The target was a MORN repeat variant from Bacillales.

Target sequence: MEEIHIDDLNILTQSEVIKIGTEFEGEVCFSGEFGQQVFTKPMEEGGSVFSGLLYEKYPNGSLAYYSFYDNGIPHGITVEFYQDKTVSSYRDMDKGTINGREFVWFENGLIKSIADCKFSFYIHFREWDRNGNLINLKQEPNEFEKTMIHKYELVEKRWSQQDT

Starting binder sequence: MESFSELYKYIKQKLNEIIEKLEKGEINKEEFKELVQELFSKLTREEFRKFHSFFYFVFRVYGFQ

Predicted structure:
Amino acid sequence: MEEIHIDDLNILTQSEVIKIGTEFEGEVCFSGEFGQQVFTKPMEEGGSVFSGLLYEKYPNGSLAYYSFYDNGIPHGITVEFYQDKTVSSYRDMDKGTINGREFVWFENGLIKSIADCKFSFYIHFREWDRNGNLINLKQEPNEFEKTMIHKYELVEKRWSQQDT
Amino acid sequence: MESFSELYKYIKQKLNEIIEKLEKGEINKEEFKELVQELFSKLTREEFRKFHSFFYFVFRVYGFQ
Repeated sequence: MEEIHIDDLNILTQSEVIKIGTEFEGEVCFSGEFGQQVFTKPMEEGGSVFSGLLYEKYPNGSLAYYSFYDNGIPHGITVEFYQDKTVSSYRDMDKGTINGREFVWFENGLIKSIADCKFSFYIHFREWDRNGNLINLKQEPNEFEKTMIHKYELVEKRWSQQDT
Repeated sequence: MESFSELYKYIKQKLNEIIEKLEKGEINKEEFKELVQELFSKLTREEFRKFHSFFYFVFRVYGFQ
């Protein structure tokens, strides 16, 4: 089993997040044409797309997650927590999709799953039970996923050319 | 504890099924939009937080944004 060192993932402490981040409640909302982006206030009221570090809390005051946002969608890392403040997940986000690594842990700190992702498709995926037995393995995308990854790569290339 | 990871996988799977139907020509773009919006409307706030950007990306790909 590969060892995963949380300290190598550059996960912020909850106190750092609270110091520099924006709490969702009272500060931002979902808005935009289909309600799919985070805005400083409703778009119809003159709100702007949110960029920055966003977090929410459990009722007990500990963080439920933090996520870096760019133009109202996740871009950067997203980290989730259990209510006891242990890390439950880590995801590399790229313009709204998972692109890079995904780690999920059980509340006791043991690894639950490891994935490599492109456009939110799992290109490699491993999952273990609480006893450390491998219970799911995906070694490559299926044919539909390969087709969609190729399509989305072409679309993303066109988008970057439009920015020139 | 409810399996947040399992719910995430379920919603992602449902979205991918709708995308696959569109790509196979089993539904048209307007039907696709309606099905995605219906799935979207059924999400809890916590589920929506996790998936809003996937819907945004997909809608942008297919010309709705």

All structures and outcomes described here were computed, with each verdict resting on a modelled interface and none on an experiment.

Step 1, Phe48→Tyr + Tyr56→His in the binder's third helix, was predicted to weaken binding greatly. Tyr48 still rested against target Phe30 and added a hydrogen bond to the Gly35 backbone. His56 kept the same target neighbours, Gln36, Gln37 and Ile73, but offered them a smaller, more polar ring. Some distant contacts of the first helix also lapsed, and neither swap could be singled out.

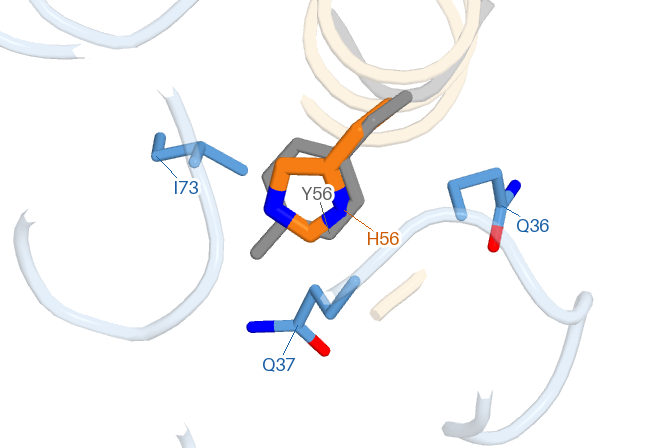
Tyr56→His beside target Gln36, Gln37 and Ile73, with the old side chain gray, the new one orange and target residues blue. Each close-up shows one of several predicted models, with close polar atoms joined by dashes; the text follows the consensus of the predictions, so the two can differ.

In step 2, His52→Ser was far inferior by the score. This third-helix histidine had nestled against target Phe30, Gln36 and Tyr69, hydrogen-bonding to Tyr69 and the Gln36 backbone. Serine only grazed target Gly96, and the binder shifted. A ring that both fills space and makes polar contacts probably anchored the helix.

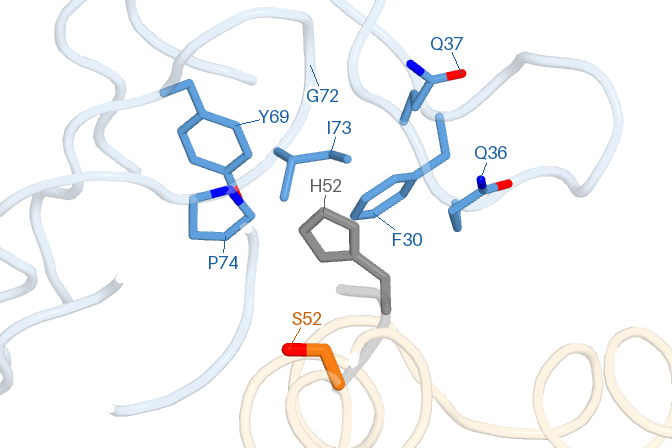
His52→Ser among target Phe30, Gln36, Tyr69 and Pro74.

Step 3, Ser53→Thr, was expected to reduce affinity sharply. The serine had sat against target Ile73, Pro74 and Gly96, with a hydrogen bond to the Gly96 backbone. The variant could not be placed reliably, but because threonine retains a hydroxyl, crowding by its extra methyl group was a plausible cause.

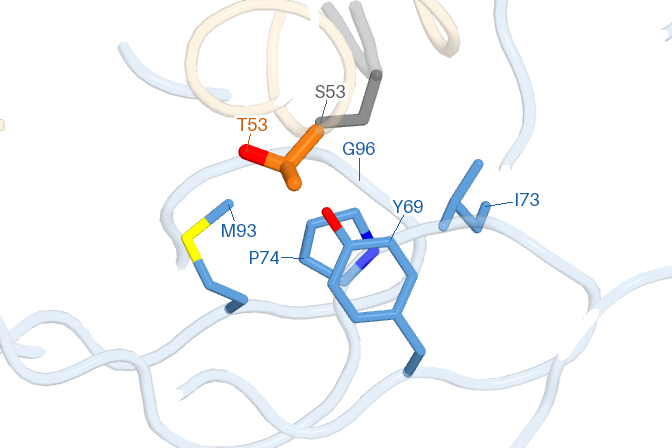
Ser53→Thr, laid onto the earlier pose, near target Ile73, Pro74 and Gly96.

Gln37→Ile + Arg60→Leu, in step 4, was predicted to weaken binding severely. Binder Gln37, in the second helix, had only brushed target Phe34, while Arg60 lay against target Trp159. Leucine cannot reproduce arginine's attraction to an aromatic face, but with two swaps and no dependable model of the complex, the cause remained open.

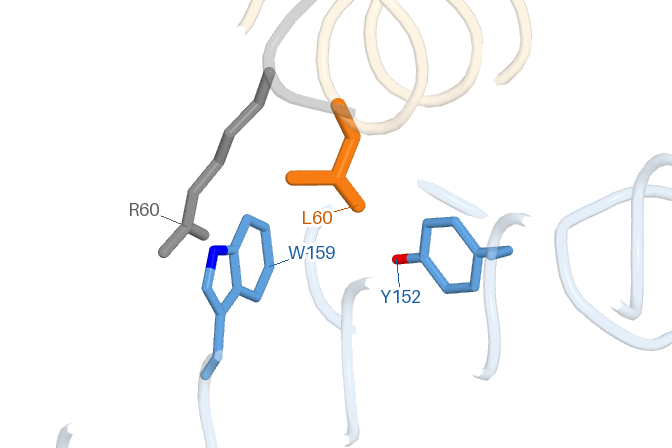
Arg60→Leu near target Tyr152 and Trp159.

Step 5 combined Arg45→Trp + Arg49→Ile and was far inferior by the score. At the start of the third helix, Arg45 had contacted target Phe24 and formed a salt bridge with Glu56, and Arg49 had done likewise with target Tyr65 and Glu80. No trustworthy pose emerged, possibly because hydrophobic replacements left this acidic patch without its arginine partners.

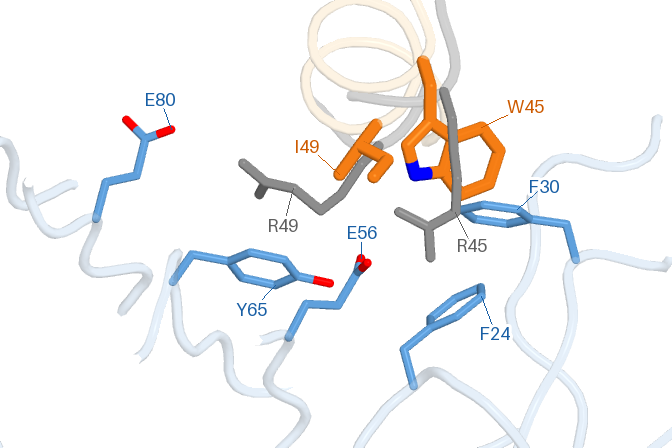
Arg45→Trp + Arg49→Ile near target Phe24, Glu56, Tyr65 and Glu80.

Step 6, Lys50→His + Ser53→Gly, was expected to enhance affinity and became the running best. A hydrogen bond from His50 replaced the lysine's salt bridge to target Glu80. Gly53 made only light contact with target Ile73, Pro74 and Gly96, but neighbouring binder Phe54 gained a backbone-to-backbone hydrogen bond with Gly96. Removing the side chain may have let the helix settle closer, consistent with the threonine result, although neither swap was tried alone.

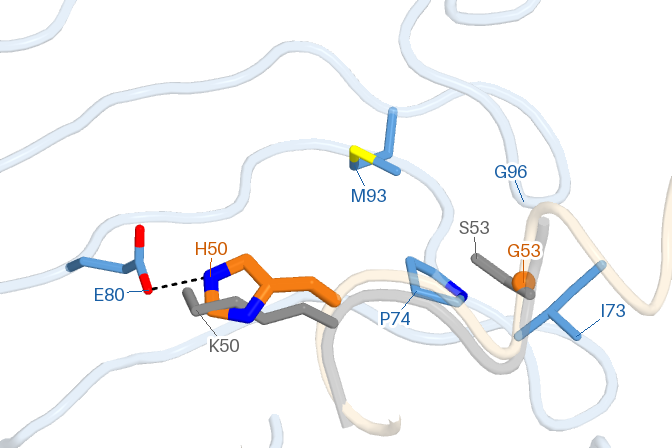
Lys50→His + Ser53→Gly near target Ile73, Pro74, Glu80 and Gly96.

In step 7, Phe4→Lys was predicted to strengthen binding, and it joined the two preceding swaps in the running best. The phenylalanine, early in the first helix, had leaned on target Arg91. Lysine instead formed a salt bridge with target Glu80, while binder His50 gave up its hydrogen bond to that residue and packed against Arg91. A long, positive side chain apparently suited the nearby carboxylate better than a ring.

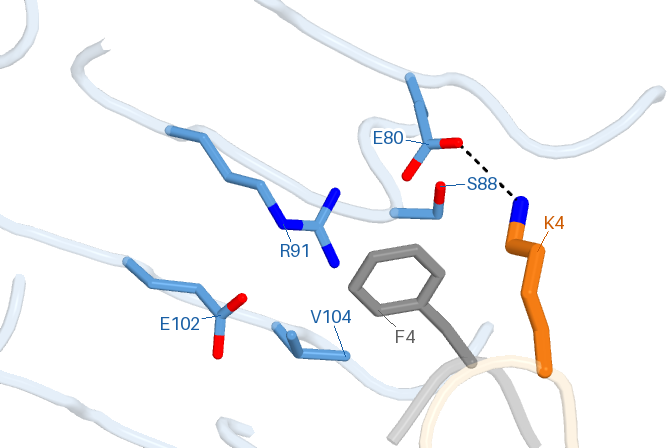
Phe4→Lys near target Glu80 and Arg91.

Step 8, Arg49→Ile + Phe59→Asn, was expected to reduce affinity greatly relative to this new running best. Ile49 touched target Phe24, Phe30 and Tyr65 but lost the salt bridge to Glu80. Asn59 stayed beside target Phe34 and exchanged aromatic packing against Gln36 for a hydrogen bond. Both variants containing Ile49 had now fared badly, suggesting that the charge mattered, though each carried a second swap.

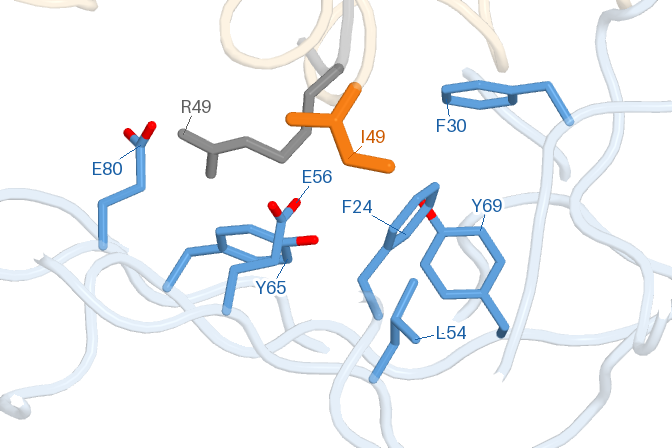
Arg49→Ile among target Phe24, Phe30, Tyr65 and Glu80.

Step 9, Phe64→Tyr + Gln65→Glu in the binder's C-terminal tail, was roughly equivalent by the score and was not kept. Tyr64 preserved the contact with target Phe34. Glu65 lost the glutamine's hydrogen bond to target Gln36 and only skimmed Glu33 and Phe34, so that terminal bond seemed dispensable.

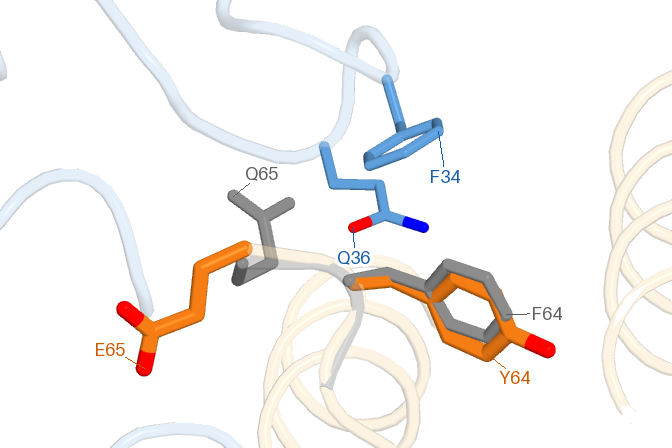
Phe64→Tyr + Gln65→Glu near target Phe34 and Gln36.

Asn16→Phe, in step 10, left predicted binding essentially unchanged. This first-helix position traded contact with target Phe144 for Ser120 and Phe121, while binder Ile19 lost its packing against target Phe144 and Met148. Gains and losses may have cancelled, and the running best retained asparagine.

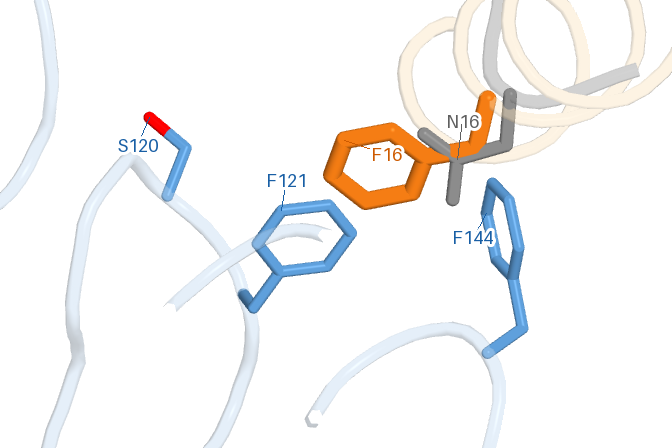
Asn16→Phe near target Ser120, Phe121 and Phe144.

Step 11, Lys4→Ala, was predicted to weaken binding. Alanine scarcely reached target Glu80 or Arg91, and the salt bridge disappeared. This suggested that the gain in step 7 had depended on the lysine itself, beyond the removal of a bulky ring.

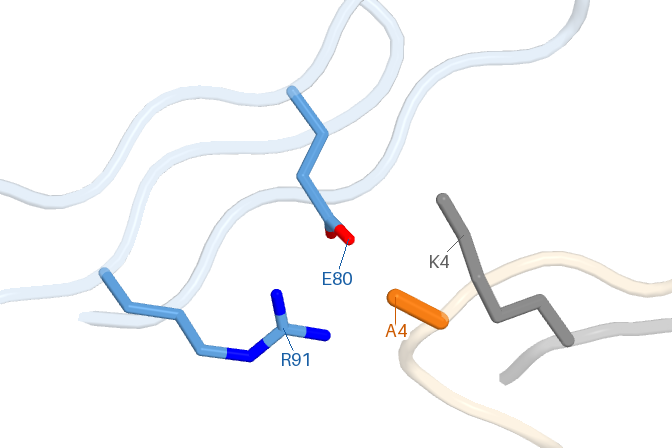
Lys4→Ala near target Glu80 and Arg91, with the old binder laid onto the new pose.

In step 12, Ser3→Asp + Phe48→Tyr was expected to leave affinity about the same. Near the binder's N-terminus, Asp3 turned a hydrogen bond with target Lys112 into a salt bridge. Tyr48 stayed on target Phe30 and again bonded to the Gly35 backbone. The pair was not carried forward.

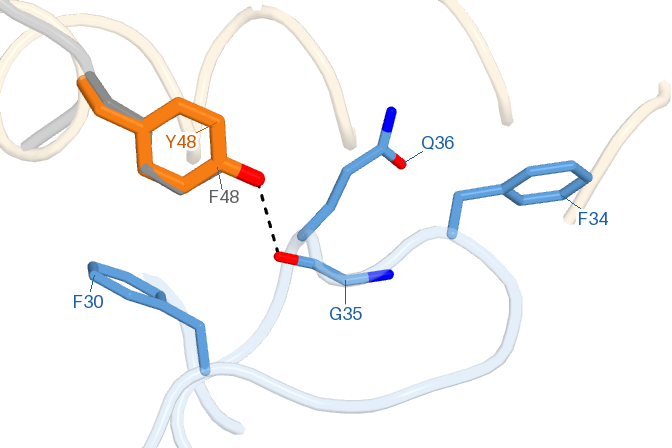
Phe48→Tyr beside target Phe30, Gly35 and Gln36.

Step 13 took Phe48→Tyr alone, which was level with the running best by the score. The hydrogen bond to target Gly35 reappeared, perhaps only repaying the cost of stripping water from the hydroxyl. This tolerance pointed to Tyr56→His as the likelier liability in step 1, although the binder background had since changed.

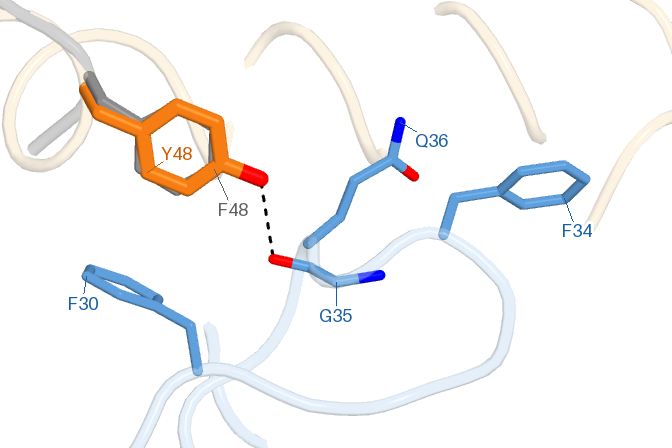
Phe48→Tyr as a single swap, near target Phe30 and Gly35.

Phe64→Tyr by itself, in step 14, made no appreciable difference to predicted binding. Either ring lay against target Phe34, and the added hydroxyl found no hydrogen-bond partner on the target, in keeping with step 9.

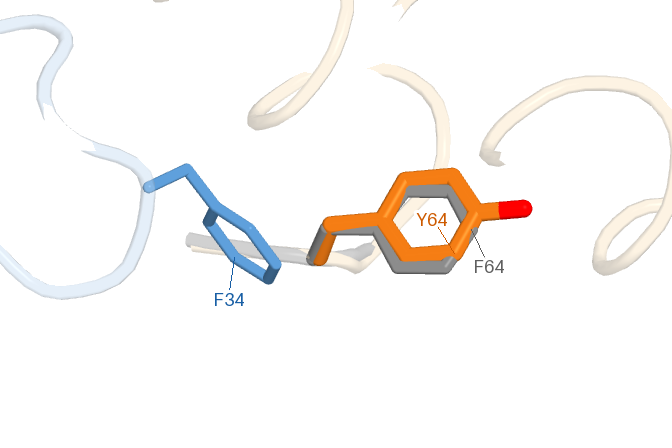
Phe64→Tyr against target Phe34.

Step 15, Lys9→Arg + Phe64→Tyr, was comparable by the score and was set aside. In the first helix, Arg9 kept the lysine's contact with target Tyr122 and salt bridge to Glu127, and also reached Phe125. Tyr64 remained on target Phe34. Either basic residue appeared adequate at position 9.

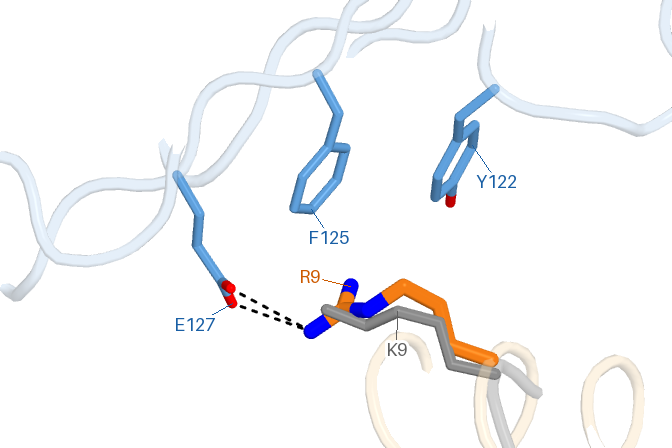
Lys9→Arg near target Tyr122, Phe125 and Glu127.

For step 16, Ser3→Asp alone, expected affinity was little changed. A salt bridge again replaced the hydrogen bond to target Lys112. Charge pairs on terminal loops are often mobile and screened by water, which might explain the lack of benefit.

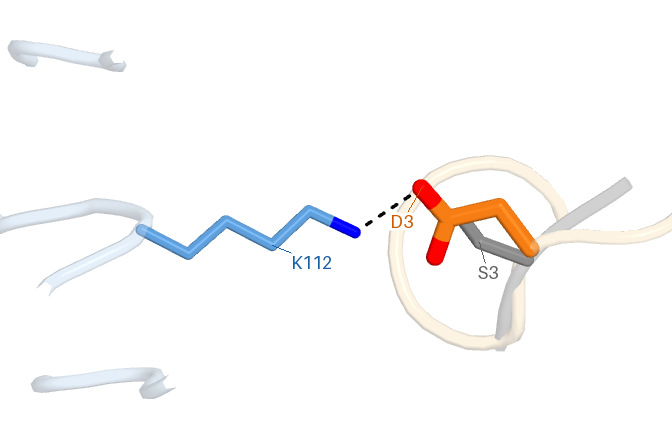
Ser3→Asp beside target Lys112.

The best design overall was that of step 7, carrying Phe4→Lys + Lys50→His + Ser53→Gly. It was far superior to the starting binder by the score, and its interface was modelled with confidence.

Final binder sequence: MESKSELYKYIKQKLNEIIEKLEKGEINKEEFKELVQELFSKLTREEFRHFHGFFYFVFRVYGFQ

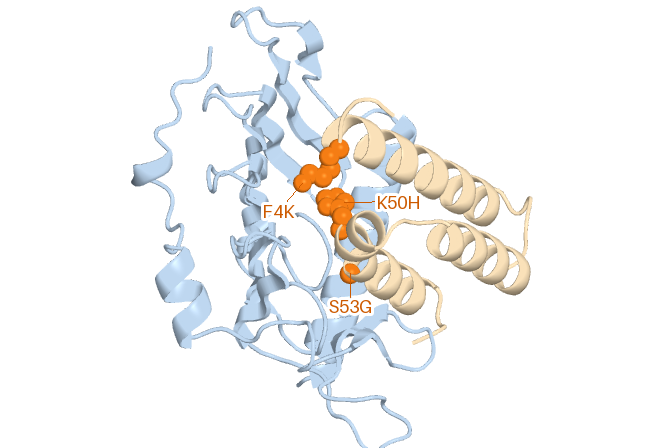
The final complex, with the target pale blue, the binder pale orange and side chains differing from the start as orange spheres.

The predictions favored a closely seated third helix, with histidine at binder position 52 against target Phe30 and Tyr69 and very little bulk at position 53, where glycine was part of the best design. Lysine was preferred at binder position 4, facing target Glu80. Evidence from paired swaps also supported keeping binder Arg45 and Arg49 opposite target Glu56 and Glu80, Tyr56 against target Gln36, Gln37 and Ile73, and, less certainly, Phe59 and Arg60 against target Phe34 and Trp159. Binder Phe54, Phe57 and Val61 covered the target surface around Thr97, Phe119, Tyr152 and Trp159, but were never varied.

The modelled complexes argued against shrinking binder residue 52 to serine, branching residue 53, or replacing the basic residues at the acidic patch with hydrophobic ones. Binder positions 3, 9, 16, 48, 64 and 65 tolerated the swaps tried, but extra hydrogen bonds, salt bridges or packing there brought no predicted gain in affinity.